Side-chain changes in a minibinder against acetaldehyde dehydrogenase

A loop phenylalanine, set between a glutamate and a threonine, was the most distinctive residue of this site on bacterial acetaldehyde dehydrogenase.

Target sequence: MVERVLATNAALETIGRLRNKHGPLMFHQSGGCSYGSAPMCHLDREFTLGRNDIRLGEIGGCPVYMDADQFENYRHVQLTIDVAVGHGSAFSMETPEGLRFLMRSRNLTNEEEAALKNAEQSDGARTRHEGERING

Starting 65-residue minibinder: SAEEFENIGNEAEFLIRQGERISNAIANGDLSEEDERILTALLIRKVATLGERLAGAIARDRAAQ

Predicted structure:
Amino acid sequence: MVERVLATNAALETIGRLRNKHGPLMFHQSGGCSYGSAPMCHLDREFTLGRNDIRLGEIGGCPVYMDADQFENYRHVQLTIDVAVGHGSAFSMETPEGLRFLMRSRNLTNEEEAALKNAEQSDGARTRHEGERING
Amino acid sequence: SAEEFENIGNEAEFLIRQGERISNAIANGDLSEEDERILTALLIRKVATLGERLAGAIARDRAAQ
Repeated sequence: MVERVLATNAALETIGRLRNKHGPLMFHQSGGCSYGSAPMCHLDREFTLGRNDIRLGEIGGCPVYMDADQFENYRHVQLTIDVAVGHGSAFSMETPEGLRFLMRSRNLTNEEEAALKNAEQSDGARTRHEGERING
Repeated sequence: SAEEFENIGNEAEFLIRQGERISNAIANGDLSEEDERILTALLIRKVATLGERLAGAIARDRAAQ
């Protein structure tokens, strides 16, 4: 089974620590280019989703969202959330640990793209009452 | 420093986008009154924090001149 979004082991370990410390988390990739398309990690209850945000999947028990207009640029790729030493946004949960989350991508094969398209059509993950949160 | 000012600018842009989303959710009736109050208060605190960071950055930049 092909997933739209994955996470590296390092990212999963960081997510585990942050979830233990702070409770439920979520990721959002905004349409702004100020942080080079870096994902941000927020407390699930403290981030307000826009009506144009879609759910891409889940990593480490945390939902991952992206602006739908931004996602049109990523339909042909699989995304991987990674983490590295560095300075991220003051408003991202990993920043006090001296870390920043990163979004990496790779092109999907034709077979993978077809499989994701079929799964997304049958599941309706982007268009239905899927517990999308407006607040936490 | 220029990097510090750029980071503050990026964080301000993030807060502007969050404010727009909260405002739209209120207008659309997507938030309870309690959630509206909590999220608005949180946004205001983050704006104040950013303001303090900006004031500090300006002071450090002036001291370096």

The structures and binding outcomes here were all computed, with no affinity measurements behind them. Each variant was compared with the parent sequence, the best design up to that point, and its changes were carried forward only where stated.

L31Y+L42F left predicted affinity about the same. The start had no reliably modelled binding position for comparison. In the variant, the binder's loop Tyr31 hydrogen-bonded to target Thr48 and lay against target Arg133, while Phe42, on binder helix 2, met target Glu46.

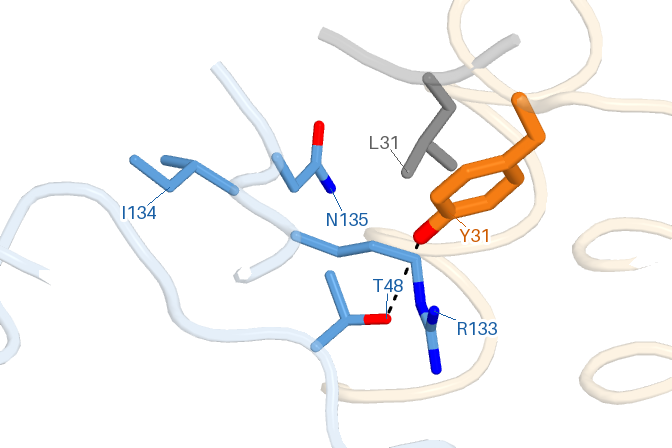
L31Y near target Thr48 and Arg133, with the old side chain gray, the new one orange and target residues blue. The close-ups each come from a single predicted structure, whose polar contacts are dashed; the discussion ignores those that don't recur across predictions.

N7R+L42T gave a far better predicted binder and became the parent sequence. The complex now had a defined arrangement, with Arg7 on binder helix 1 grazing target His87 and binder Thr42 resting against target Glu46. A small polar side chain may have suited that glutamate, but neither change was tested alone.

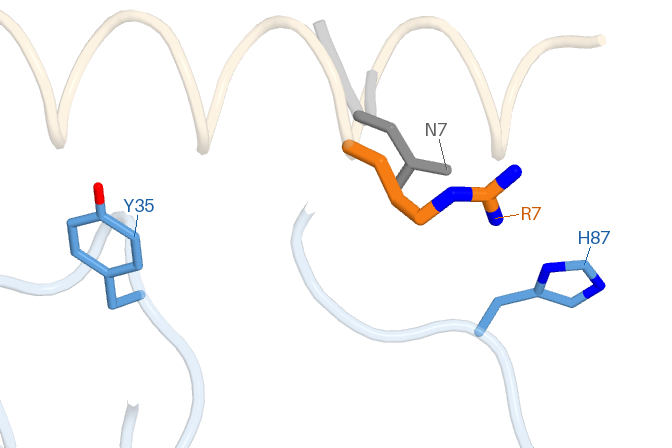
N7R with target Tyr35 and His87.

With E13L+R17D, predicted affinity was lower. On helix 1, binder Glu13 had brushed target Ser34, and binder Arg17 target Gly31 and Gly32; neither replacement kept a consistent contact. Binder Leu39 also came away from target Phe47 and Thr48, which may have outweighed new hydrogen bonds to the Thr48 backbone.

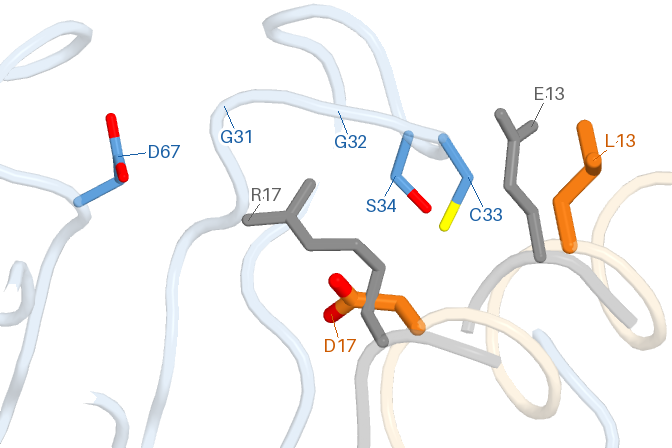
E13L+R17D beside target Gly31, Gly32 and Ser34.

R17D+D35T was a much poorer predicted binder. Binder Asp17 again found no lasting partner, and on helix 2, Thr35 only skimmed target Asn135 where the aspartate had been free. Binder Leu39 left target Phe47 and binder Arg21 left target Gly50, but these shifts hardly explained so large a drop.

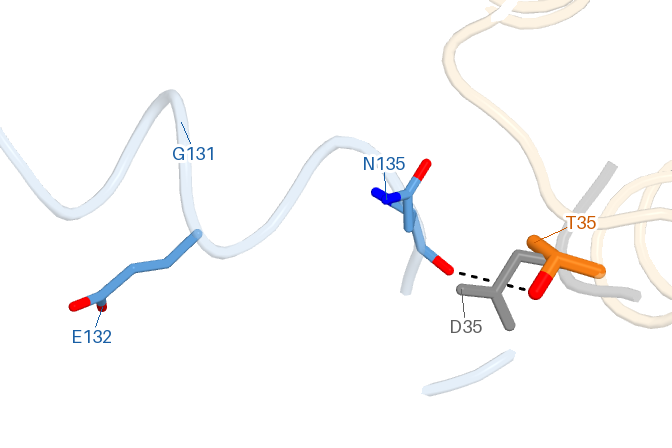
D35T near target Glu132 and Asn135.

N10H+R17S lowered predicted affinity. Binder His10, on helix 1, sat more fully against target Tyr35 than the asparagine had, but binder Ser17 no longer reached the target glycines. Binder Leu39 again lost target Phe47 and Thr48, a possible cost of the pair.

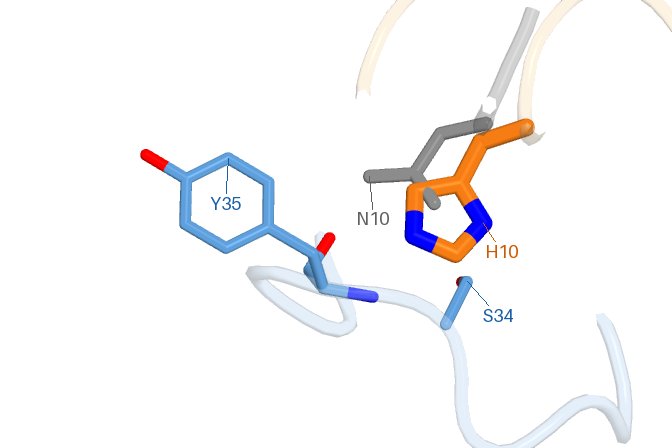
N10H beside target Ser34 and Tyr35.

For R21P+D35S, predicted affinity was far lower. Arg21 on binder helix 1 had stretched along target Phe47 through Gly50. The binder now docked differently, its Pro21 against target His42, Glu46 and Phe47, and its Ser35 against target Pro96. Proline lacks arginine's reach and may also have distorted the helix.

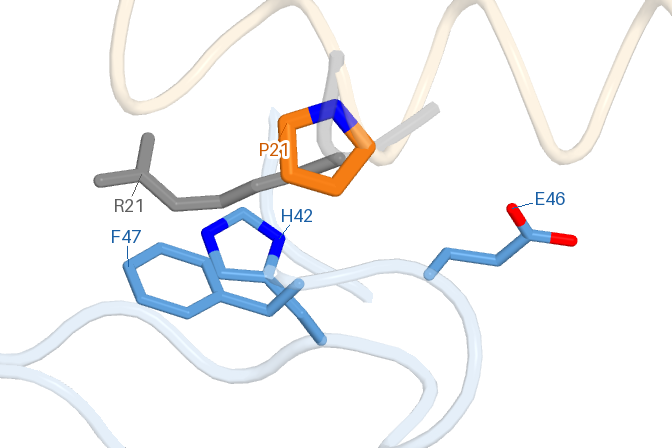
R21P with target His42, Glu46 and Phe47, the old binder superimposed on the new arrangement.

F14M+Q18D made a far poorer predicted binder, with no dependable placement on the target. On helix 1, binder Phe14 had nestled among target Met40, His42, Phe47 and Phe91, and binder Gln18 had covered the same Phe47. Removing a ring from this largely nonpolar patch and putting a charge beside it could each have hurt.

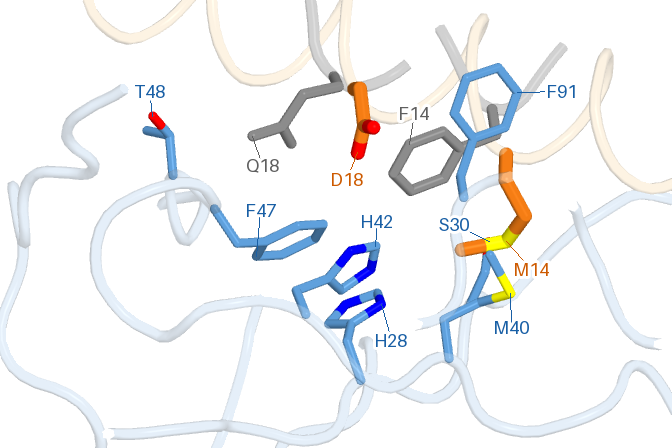
F14M+Q18D among target Met40, His42, Phe47 and Phe91.

Predicted affinity was much lower with N28E+T42H, and the docking became uncertain. Asn28 on binder helix 1 had just reached target Arg51, while binder Thr42 had leaned on target Glu46. Histidine may have fitted poorly there, though its effect could not be separated from the other change.

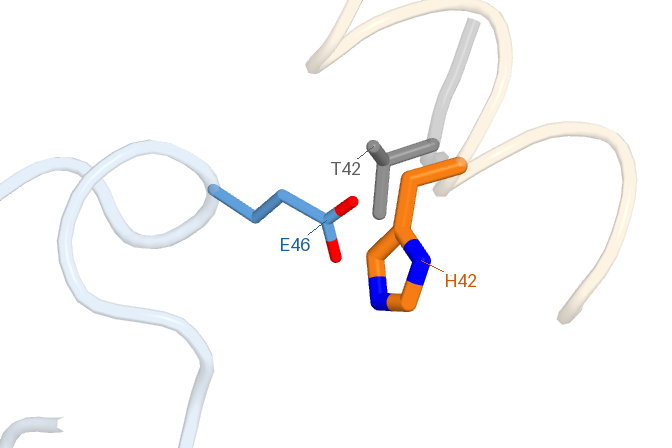
T42H next to target Glu46.

L39K+R45E had far lower predicted affinity. On helix 2, binder Lys39 traded leucine's packing against target Glu46, Phe47 and Thr48 for hydrogen bonds to the backbone of target Arg45 and Phe47. Replacing the binder's own Arg45 broke a salt bridge to target Glu46 and probably introduced repulsion.

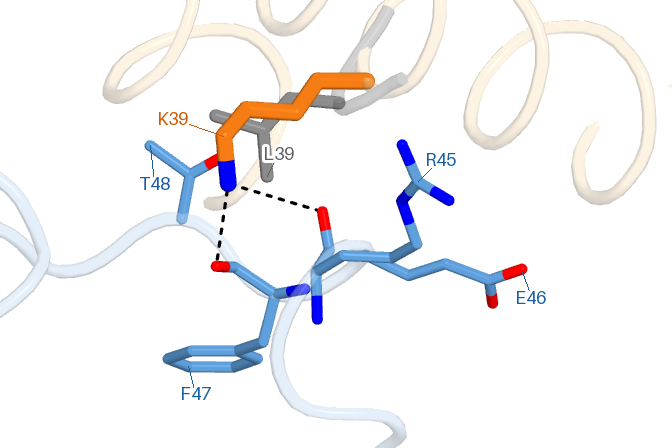
L39K along target Arg45, Glu46, Phe47 and Thr48.

E11L+T42S was a comparable predicted binder. Leu11 on binder helix 1 kept the glutamate's packing against target Ala90 and Phe91 but lost its hydrogen bond to the Ala90 backbone. Binder Ser42 stayed against target Glu46 and added a hydrogen bond to it, perhaps in compensation.

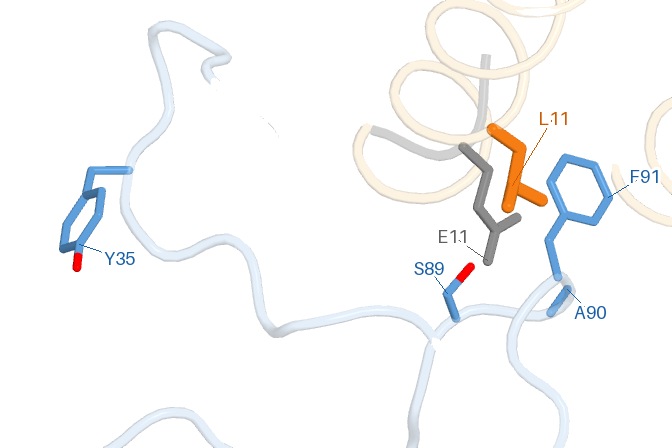
E11L beside target Ser89, Ala90 and Phe91.

Q18S+D30R sharply lowered predicted affinity and left no convincing complex. Serine was probably too short to cover target Phe47 as binder Gln18 had. The binder's loop Asp30 had made no regular contact, but an arginine there might have been repelled by target Arg51.

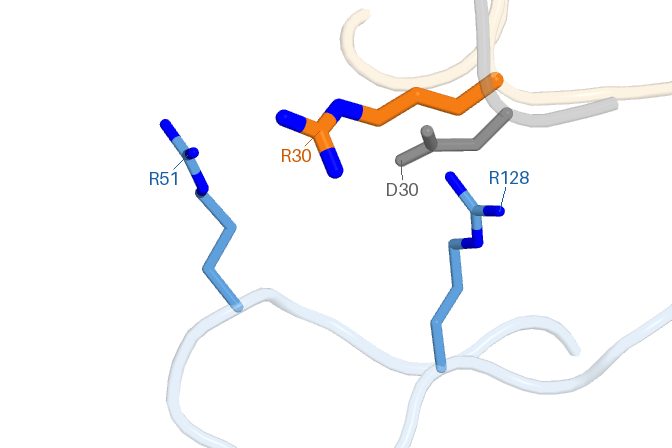
D30R near target Arg51 and Arg128, with the variant overlaid on the earlier design's position.

With Q18Y+L39R, predicted affinity was essentially unchanged. Binder Tyr18 still covered target Phe47 and hydrogen-bonded to the target Glu46 backbone. Binder Arg39 lay along target Arg45 and Glu46, bonding to that loop's backbone and to its Thr48. Large side chains that both packed and hydrogen-bonded seemed acceptable here, at least together.

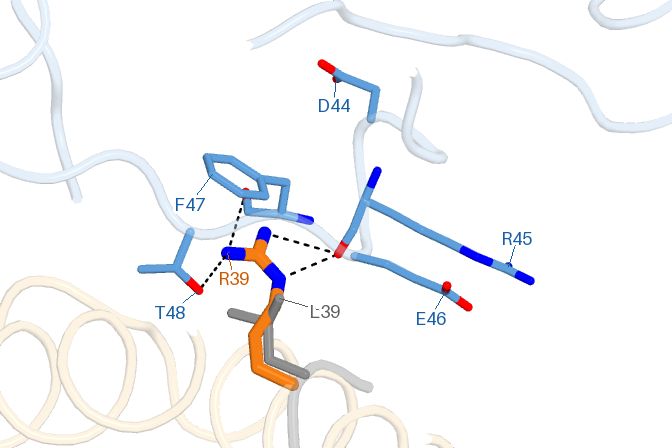
L39R alongside target Arg45, Glu46, Phe47 and Thr48.

E11R+Q18M was a far poorer predicted binder and could not be placed reliably. Binder Glu11 had hydrogen-bonded to the target Ala90 backbone, a role for which a longer, positive arginine seemed ill suited. Methionine might still have covered target Phe47 in place of binder Gln18, but its share of the loss was unknown.

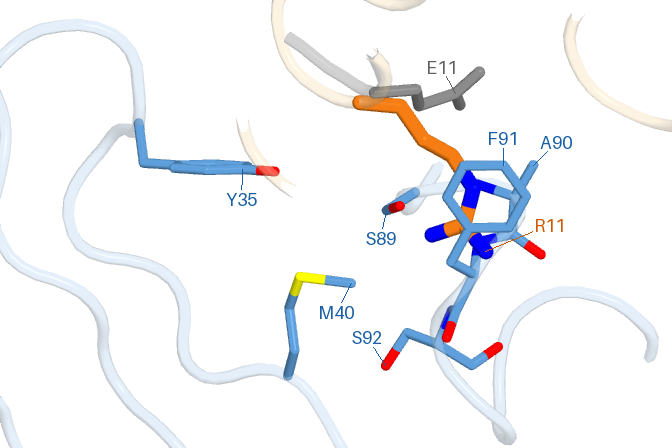
E11R by target Ser89, Ala90 and Phe91, with the variant overlaid on the earlier design's position.

I38T+R45L gave much lower predicted affinity. On helix 2, binder Thr38 kept little of isoleucine's contact with target Arg45, and binder Leu45 could not form the salt bridge to target Glu46. Both variants that replaced the binder's Arg45 had fared badly, suggesting that this bridge mattered.

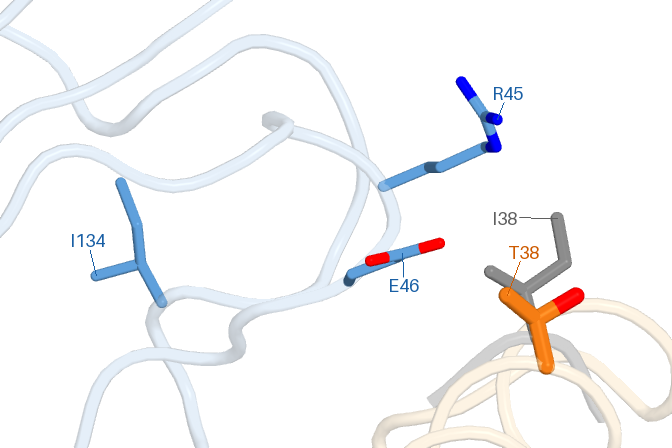
I38T with target Arg45, Glu46 and Ile134.

For N28H+L39E, predicted affinity was far lower, and no clear binding mode emerged. Binder Asn28 had made only a glancing contact with target Arg51, whereas binder Leu39 had sat against target Glu46, Phe47 and Thr48. A new carboxylate beside that glutamate was a plausible cause.

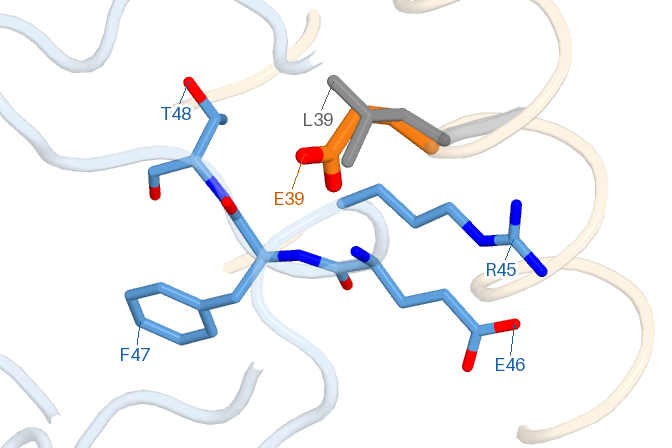
L39E near target Glu46, Phe47 and Thr48, with the variant overlaid on the earlier design's position.

I22L+R53M had higher predicted affinity and became the parent sequence. Leu22 on binder helix 1 brushed target Thr48, and Met53 on binder helix 2 met target Ala90, much as their predecessors had. Uncharged methionine may have suited alanine better. Elsewhere, binder Glu11 gained a hydrogen bond to target Ser89, as did binder Gln18 to the target Thr48 backbone.

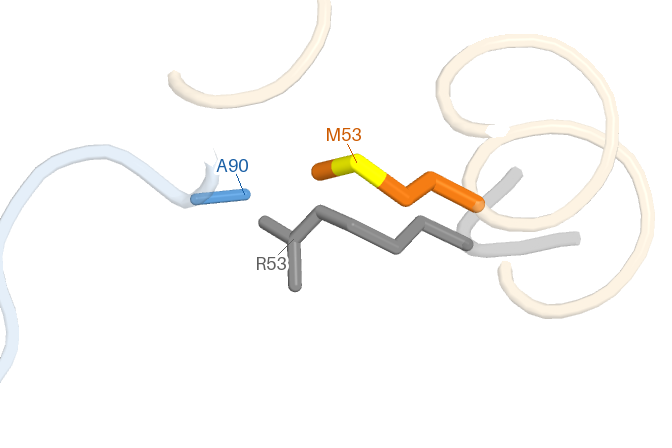
R53M beside target Ala90.

N10Q+R17H made little difference to predicted affinity. Binder Gln10 lightly touched target Ser34 and Tyr35, which the asparagine in this parent sequence did not, while binder His17 gave up arginine's faint contact with target Gly32. Only marginal contacts were exchanged.

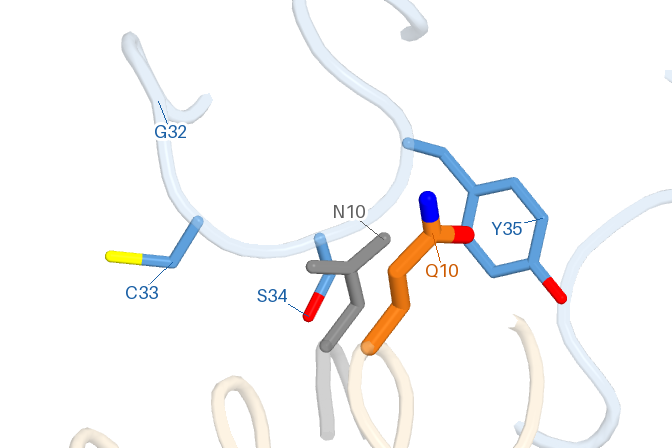
N10Q near target Ser34 and Tyr35.

E11D+R17D produced a better predicted binder, which became the parent sequence. The shorter binder Asp11 kept the hydrogen bonds to target Ser89 and the Ala90 backbone. Binder Asp17 lay against and hydrogen-bonded to target Tyr35, where arginine had only grazed target Gly32, and binder Arg7 gained a hydrogen bond to target His87. R17D had also appeared in two poorer variants, so any benefit from it seemed to depend on the surrounding sequence.

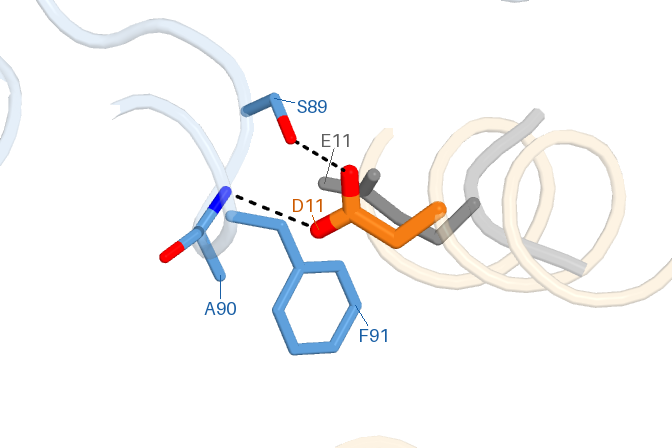
E11D with target Ser89, Ala90 and Phe91.

N28R+K46R left predicted affinity about level. On helix 2, binder Arg46 retained lysine's contact with target Phe91 and added hydrogen bonds to target His42 and the target Glu46 backbone. Binder Arg28 stayed against target Arg51 but brought like charges together, possibly cancelling a gain.

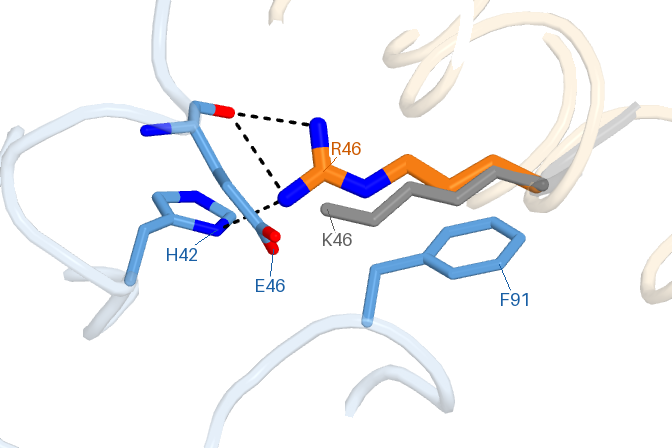
K46R among target His42, Glu46 and Phe91.

The best design overall carried N7R+E11D+R17D+I22L+L42T+R53M. It was a far better predicted binder than the start, with a confidently modelled interface.

Final sequence: SAEEFERIGNDAEFLIDQGERLSNAIANGDLSEEDERILTATLIRKVATLGEMLAGAIARDRAAQ

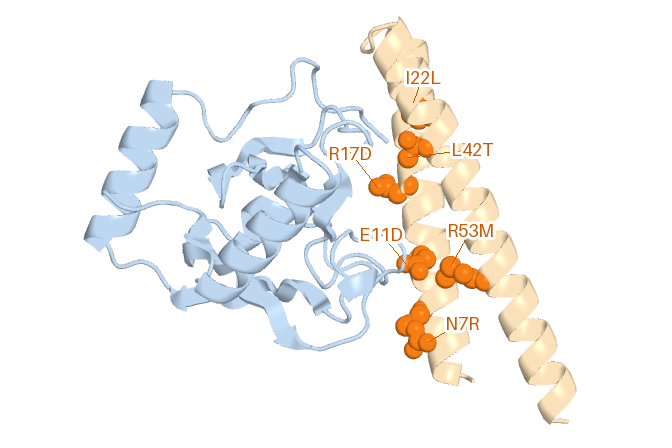
The final complex, with the target pale blue, the binder pale orange and side chains that differ from the start as orange spheres.

The predictions favored a binder that covered target Phe47 and Phe91 and surrounded them with matched polar contacts. On binder helix 1, that meant aromatic Phe14 at the centre, and long side chains such as Gln18 and Arg21 over target Phe47 and Thr48. Short, acidic binder Asp11 and Asp17 together suited target Ser89 and Tyr35, with binder Arg7 reaching target His87.

On binder helix 2, they favored nonpolar Ile38, Leu39 and Met53, a small hydroxyl side chain at position 42, and Arg45 opposite target Glu46. At the rim, binder Asp30 paired with target Arg51, and binder Glu34 and Asp35 with target Arg45. The binder changes to avoid, each inferred from paired changes, were proline at 21, arginine at 11 or 30, short side chains at 18, glutamate at 39, histidine at 42, and loss of the ring at 14 or the positive charge at 45.